# Substitutions in a nanobody against a Rieske domain protein

The nanobody covers a patch of strands, loops and a short stretch of helix on its target, a Rieske domain-containing protein from Gammaproteobacteria. The patch mixes aliphatic and aromatic side chains with polar and charged ones.

Target sequence: MFYPLERLMNLYDGYQRGFTVNGHSLLLVQDNGRCYLLRNTCPHQQAPLTHATMNNGYLRCPAHGMEFNLMTGKSQGGCSQELQFIAIAYEGNQLGVEI

Starting nanobody sequence: EVQLLESGGGEVQPGGSLRLSCAASGFTISSNNMHWYRQAPGKQREWVSTIGRSGATEYASSVKGRFTISRDNAKNTLYLQMSSLRAEDTAVYYCAKIDVSFKRKSADFYWGQGTLVTVKP

All structures here are computed, so every effect on binding is a prediction and not a measurement. Numbering runs sequentially along each chain and follows no antibody scheme. Target residues are always marked as such; the rest belong to the nanobody, whose binding loops are CDR1, CDR2 and CDR3. Each round is compared with the template, the best design up to that point, and substitutions carry forward only where stated.

1. Q: Arg53 in CDR2 has no steady contact with the target, and Arg104 in CDR3 lies near the like-charged target Arg34. What follows from Arg53 to Gln with Arg104 to Gly? A: Predicted affinity falls sharply, and the variant cannot be reliably placed on the target. The contacts do not explain this, though glycine may make CDR3 too flexible.

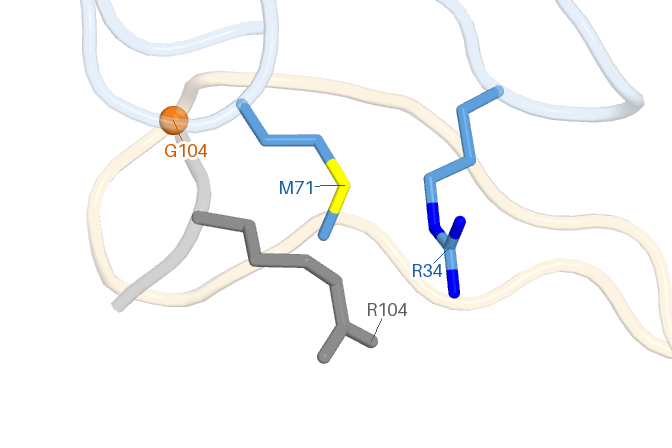
Arg104 to Gly, overlaid on the template's pose near target Arg34 and Met71, with the old side chain gray, the new residue orange and target residues blue. Here and below, any dashes link polar atoms that lie close in one sampled model; the text goes by what most predictions agree on, which may be fewer bonds.

2. Q: Phe109 in CDR3 rests against target Gly33, and their backbones share a hydrogen bond. How does Phe109 to Ser fare? A: It is expected to reduce affinity greatly. No clear binding position emerges. Serine has the same backbone groups, so the ring probably supplies packing that holds them in place.

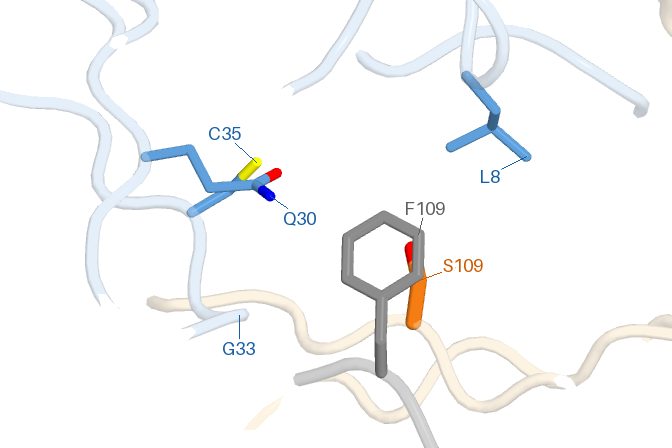
Phe109 to Ser, with target Leu8, Gln30, Gly33 and Cys35.

3. Q: Asp108 in CDR3 lies against target Arg34 and forms a salt bridge with it, while Arg53 has no steady partner. What do Arg53 to Tyr and Asp108 to Ser do? A: Predicted affinity falls, and the new contacts are uncertain. Two charges disappear together, so neither substitution can be singled out.

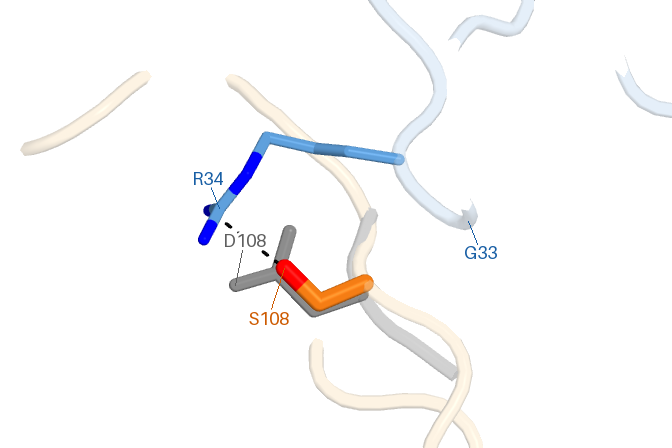
Asp108 to Ser beside target Gly33 and Arg34.

4. Q: Ala107 in CDR3 hydrogen-bonds backbone to backbone with target Cys35 and nestles against target Ile88 and Leu95. What is the effect of Ala107 to Tyr? A: Predicted affinity falls steeply, leaving no dependable model of the complex. A space that suits a methyl group probably cannot take a ring without forcing the backbones apart.

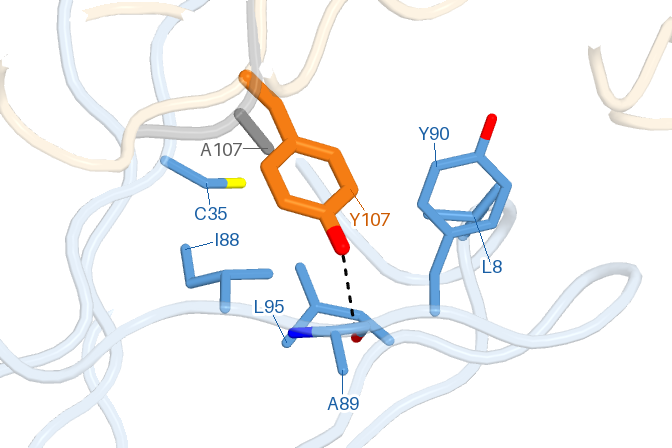
Ala107 to Tyr among target Cys35, Ile88, Tyr90 and Leu95.

5. Q: Glu58 in CDR2 makes a hydrogen bond to target Asn93. What does Glu58 to Arg bring? A: A large fall in predicted affinity, with the nanobody's placement left in doubt. Arginine is longer, carries the opposite charge and cannot accept a hydrogen bond as a carboxylate does, so the link is probably lost.

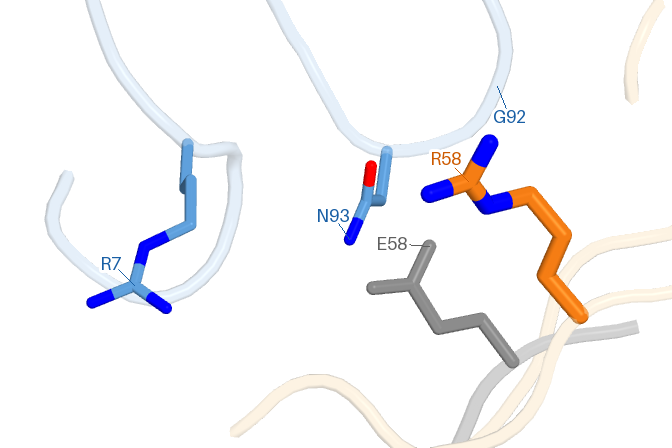
Glu58 to Arg near target Arg7, Gly92 and Asn93.

6. Q: Ala107 meets target Cys35, Ile88 and Leu95, and Asp108 pairs with target Arg34. What happens with Ala107 to Asn and Asp108 to Tyr? A: The pair is expected to reduce affinity markedly. Its contacts cannot be assigned. A larger, polar amide may sit poorly among the hydrophobic neighbours of position 107, but the tyrosine could also contribute.

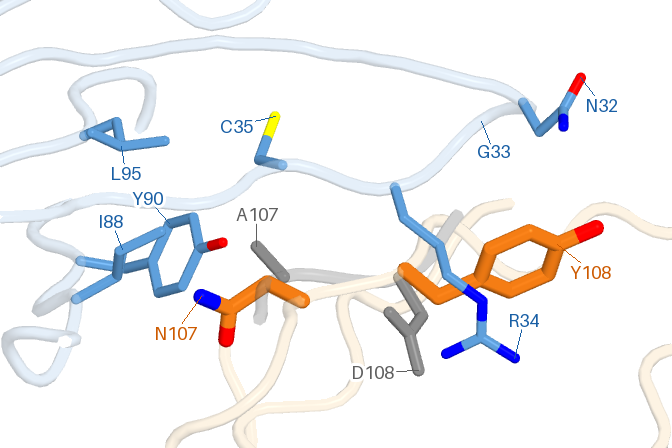
Ala107 to Asn and Asp108 to Tyr, with target Arg34, Cys35, Ile88 and Leu95.

7. Q: Ser106 in CDR3 touches target Tyr36, close to the salt bridge between Asp108 and target Arg34. How do Ser106 to Phe and Asp108 to Asn compare with the template? A: Predicted affinity falls, and no convincing bound arrangement appears. Phenylalanine may be too bulky beside the paired backbones, although this round does not isolate it.

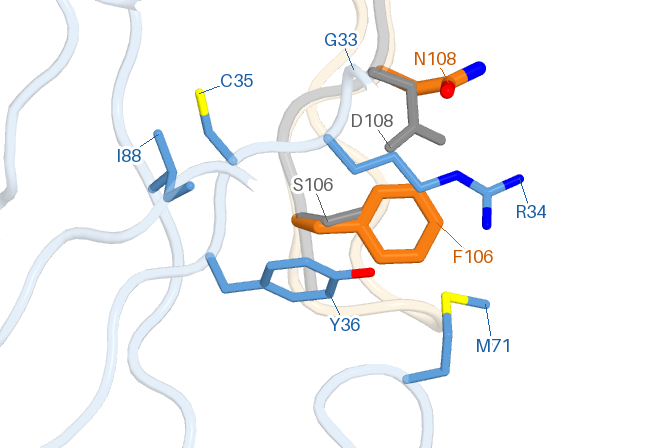
Ser106 to Phe and Asp108 to Asn, with target Arg34, Cys35 and Tyr36.

8. Q: Glu58 bonds to target Asn93, and Ala107 sits against target Cys35, Ile88 and Leu95. What comes of Glu58 to Asp with Ala107 to Tyr? A: Predicted affinity falls far, and the interface is unresolved. The tyrosine alone does similar damage in round 4, so little can be learned about the shorter acid.

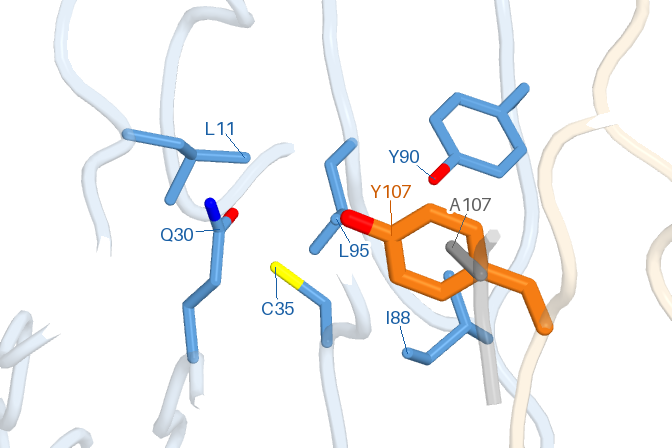
Ala107 to Tyr, with target Leu11, Gln30, Cys35, Ile88 and Leu95.

9. Q: Asn33 in CDR1 lies against target Tyr90 and Gly92. What does Asn33 to Leu do? A: It is expected to reduce affinity severely. The variant has no well-defined position on the target. Leucine is similar in size but cannot form side-chain hydrogen bonds, which suggests that the amide's polarity or flat shape matters.

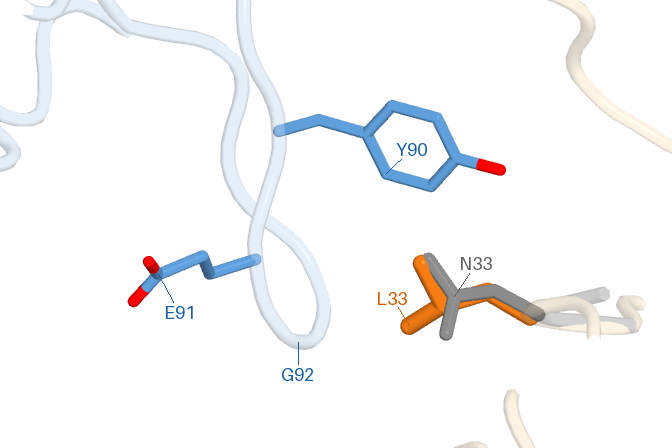
Asn33 to Leu beside target Tyr90, Glu91 and Gly92.

10. Q: Asp108 both touches target Arg34 and pairs with its charge. What is the result of Asp108 to Ala alone? A: Predicted affinity is essentially unchanged, and the template stays. Alanine still touches target Arg34, while Ser106 gains packing and a hydrogen bond with that arginine. The salt bridge seems dispensable, perhaps because these contacts compensate.

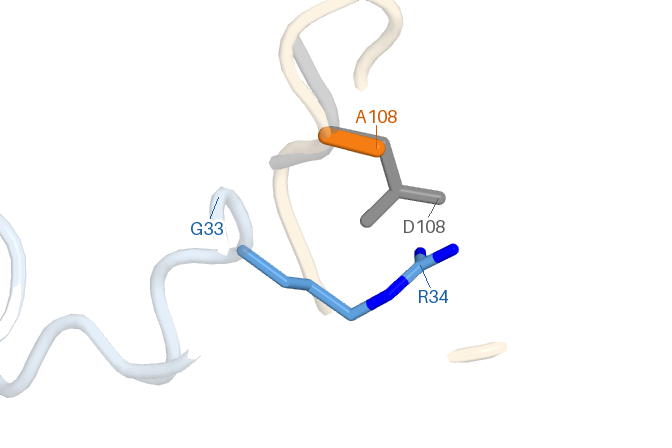
Asp108 to Ala beside target Gly33 and Arg34.

11. Q: His35 in CDR1 contacts target Leu8 and Tyr90, hydrogen-bonding to the latter. How does His35 to Trp turn out? A: Predicted affinity falls heavily, with no trustworthy picture of the new contacts. The larger indole probably crowds target Tyr90 and may not reproduce the hydrogen bond.

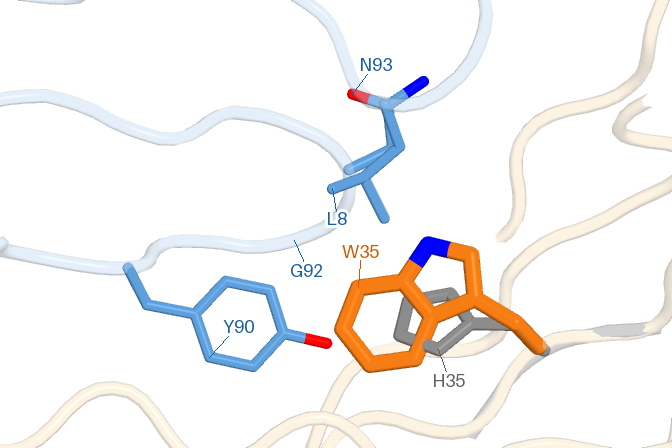
His35 to Trp, overlaid on the template's pose near target Leu8, Tyr90, Gly92 and Asn93.

12. Q: His35 meets target Leu8 and Tyr90, and Glu58 reaches target Asn93. What about His35 to Met with Glu58 to Tyr? A: Together they are expected to reduce affinity greatly. How the variant would sit is unclear. Both substitutions replace a hydrogen-bonding partner of the target, and either could be responsible.

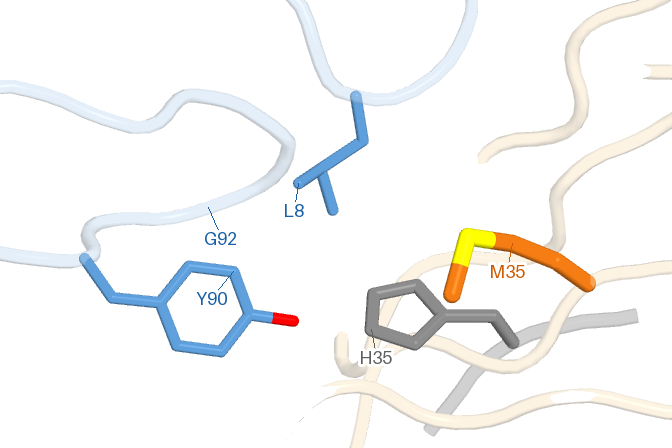
His35 to Met near target Leu8, Tyr90 and Gly92.

13. Q: Arg104 holds its positive charge close to that of target Arg34. What does Arg104 to Trp do? A: Predicted affinity falls, and the modelled complex is unreliable. Removing a repulsion would ordinarily help, so the contacts offer no explanation. Arginine may support the loop's shape, or tryptophan may fit poorly.

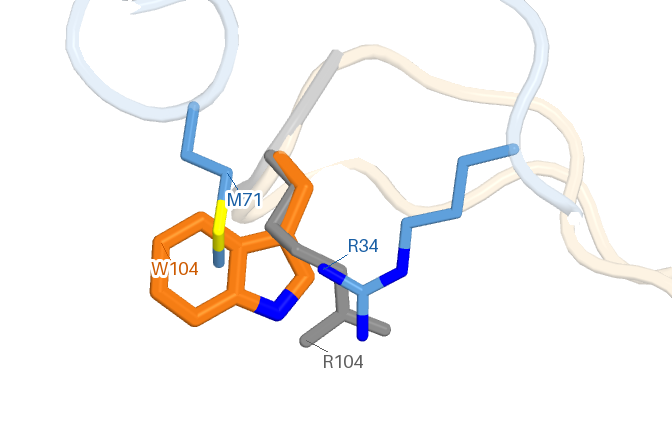
Arg104 to Trp near target Arg34 and Met71.

14. Q: The side chain of Glu58 extends to a hydrogen bond with target Asn93. What follows from Glu58 to Ala? A: Predicted affinity falls sharply, without a settled binding position. Alanine adds neither bulk nor positive charge, so this round and round 5 together point to the loss of the carboxylate as the likely cause.

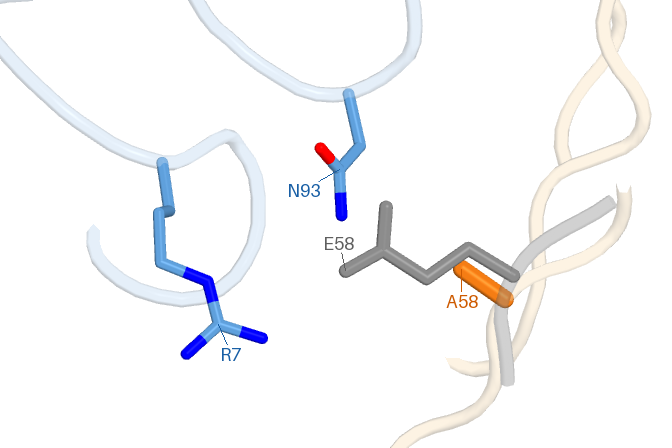
Glu58 to Ala near target Arg7 and Asn93.

15. Q: Ala107 touches the hydrophobic target Ile88 and Leu95 while bonding to the backbone of target Cys35. How does Ala107 to Trp fare? A: It is expected to reduce affinity by a wide margin. No credible interface is modelled. As with tyrosine, a lack of room probably outweighs any benefit from added hydrophobic surface.

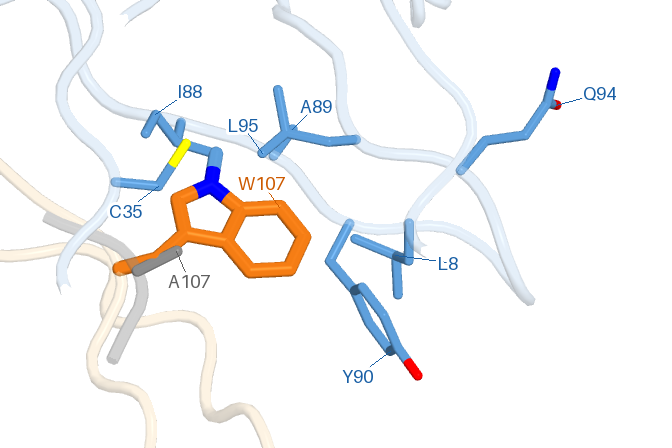
Ala107 to Trp among target Cys35, Ile88, Tyr90 and Leu95.

16. Q: Ser106 lies against target Tyr36. What is the effect of Ser106 to Val? A: Predicted affinity rises, and this variant becomes the template. Valine touches both target Arg34 and Tyr36. Nearby, Lys105 gains contact with target Ile86 and Ala87, and Phe109 with target Gln30. A compact, beta-branched side chain favors an extended backbone, which may seat this stretch of CDR3 more closely along the target strand.

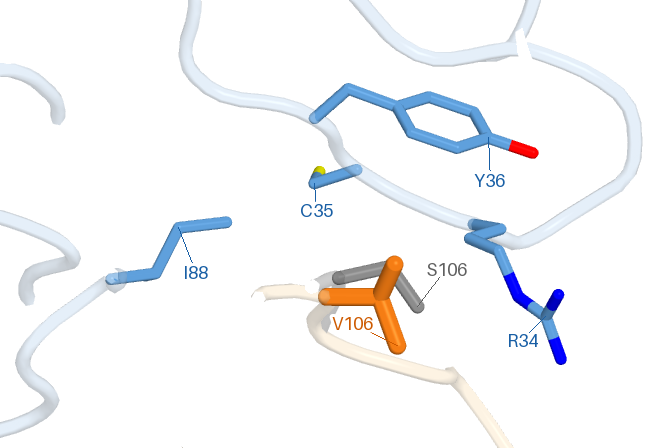
Ser106 to Val, with target Arg34, Cys35, Tyr36 and Ile88.

17. Q: Gly52 in CDR2 makes no lasting target contact, and Asp108 forms its salt bridge with target Arg34. What do Gly52 to Tyr and Asp108 to Thr do? A: They are expected to enhance affinity greatly, and both enter the template. Tyr52 rests on target Gly92, and Thr108 touches target Arg34 without a salt bridge. Asn33 trades packing on target Tyr90 for a hydrogen bond, Ile98 reaches target Leu95, and the charge of Arg104 no longer lies close to target Arg34. The ring may fill a gap while threonine steadies the extended loop, but their shares cannot be separated.

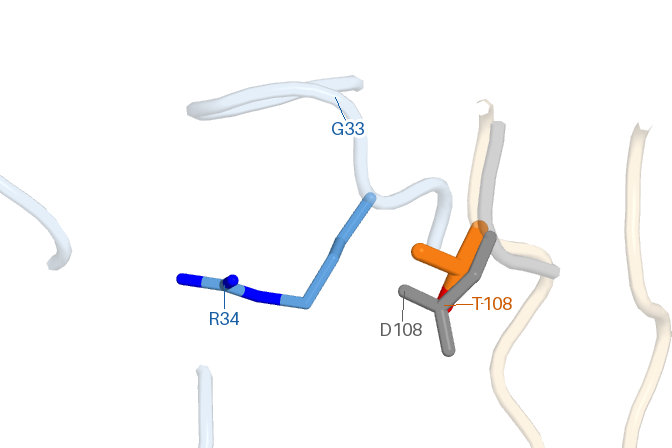
Asp108 to Thr beside target Gly33 and Arg34.

18. Q: Ile29 in CDR1 has no steady target partner, while Phe102 in CDR3 leans on target Ala87 in this template. What comes of Ile29 to Phe with Phe102 to Lys? A: Predicted affinity rises, and both substitutions are kept. Phe29 also lacks a steady contact, and Lys102 only grazes target Ala87 and Ile88, so the contacts do not account for the gain. An effect of either substitution on loop shape is possible.

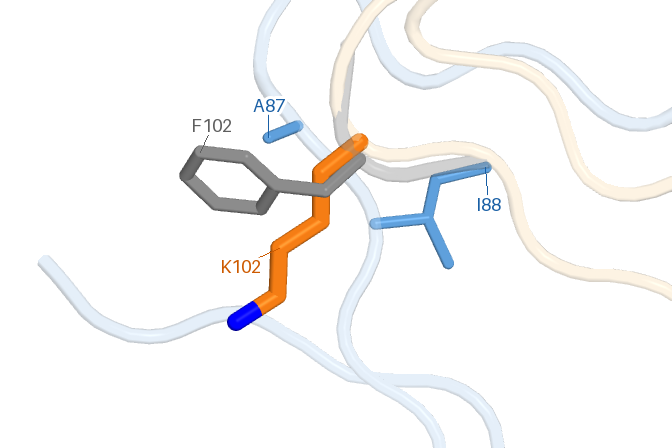
Phe102 to Lys near target Ala87 and Ile88.

The best design overall is the variant from round 18, whose predicted affinity is far above that of the start and whose interface is modelled with confidence. It carries Ile29 to Phe, Gly52 to Tyr, Phe102 to Lys, Ser106 to Val and Asp108 to Thr.

Final nanobody sequence: EVQLLESGGGEVQPGGSLRLSCAASGFTFSSNNMHWYRQAPGKQREWVSTIYRSGATEYASSVKGRFTISRDNAKNTLYLQMSSLRAEDTAVYYCAKIDVSKKRKVATFYWGQGTLVTVKP

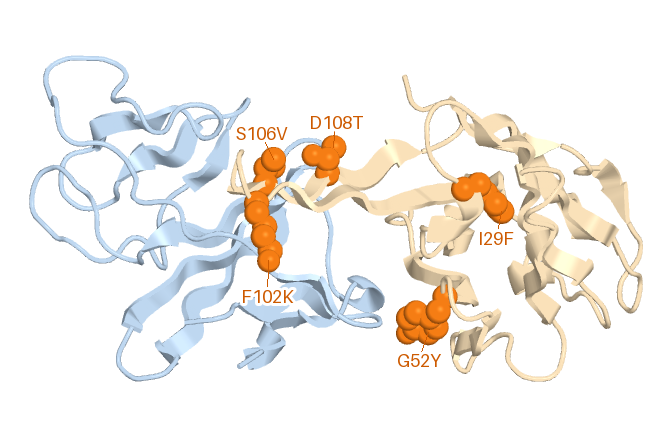
The whole final complex, with the target pale blue, the nanobody pale orange and side chains that differ from the start as orange spheres.

The predictions favor a binder whose CDR3 pairs its backbone with the target's, Ala107 with target Cys35 and Phe109 with target Gly33. Along that stretch they favor a compact branched residue at 106, a very small one at 107 and an aromatic ring at 109, which in the final model touches target Leu11, Gln30 and Gly33. Position 108 needs no negative charge. Ile98 and Val100 add hydrophobic packing around target Tyr90, Lys105 lies along target Phe85 to Ala87, and framework Gln44 and Trp47 meet target Tyr12 and Met9, although none of these five nanobody positions is varied.

Around target Tyr90 to Asn93, the predictions favor hydrogen bonds from an amide at 33 and a carboxylate at 58. Tyr52 is favored in combination with Thr108, as is Phe29 with Lys102. The changes to avoid are a large ring at 107, serine at 109, leucine at 33 and loss of the acid at 58. Tryptophan is also disfavored at 35 and 104, even though neither position is among the final design's steady contacts.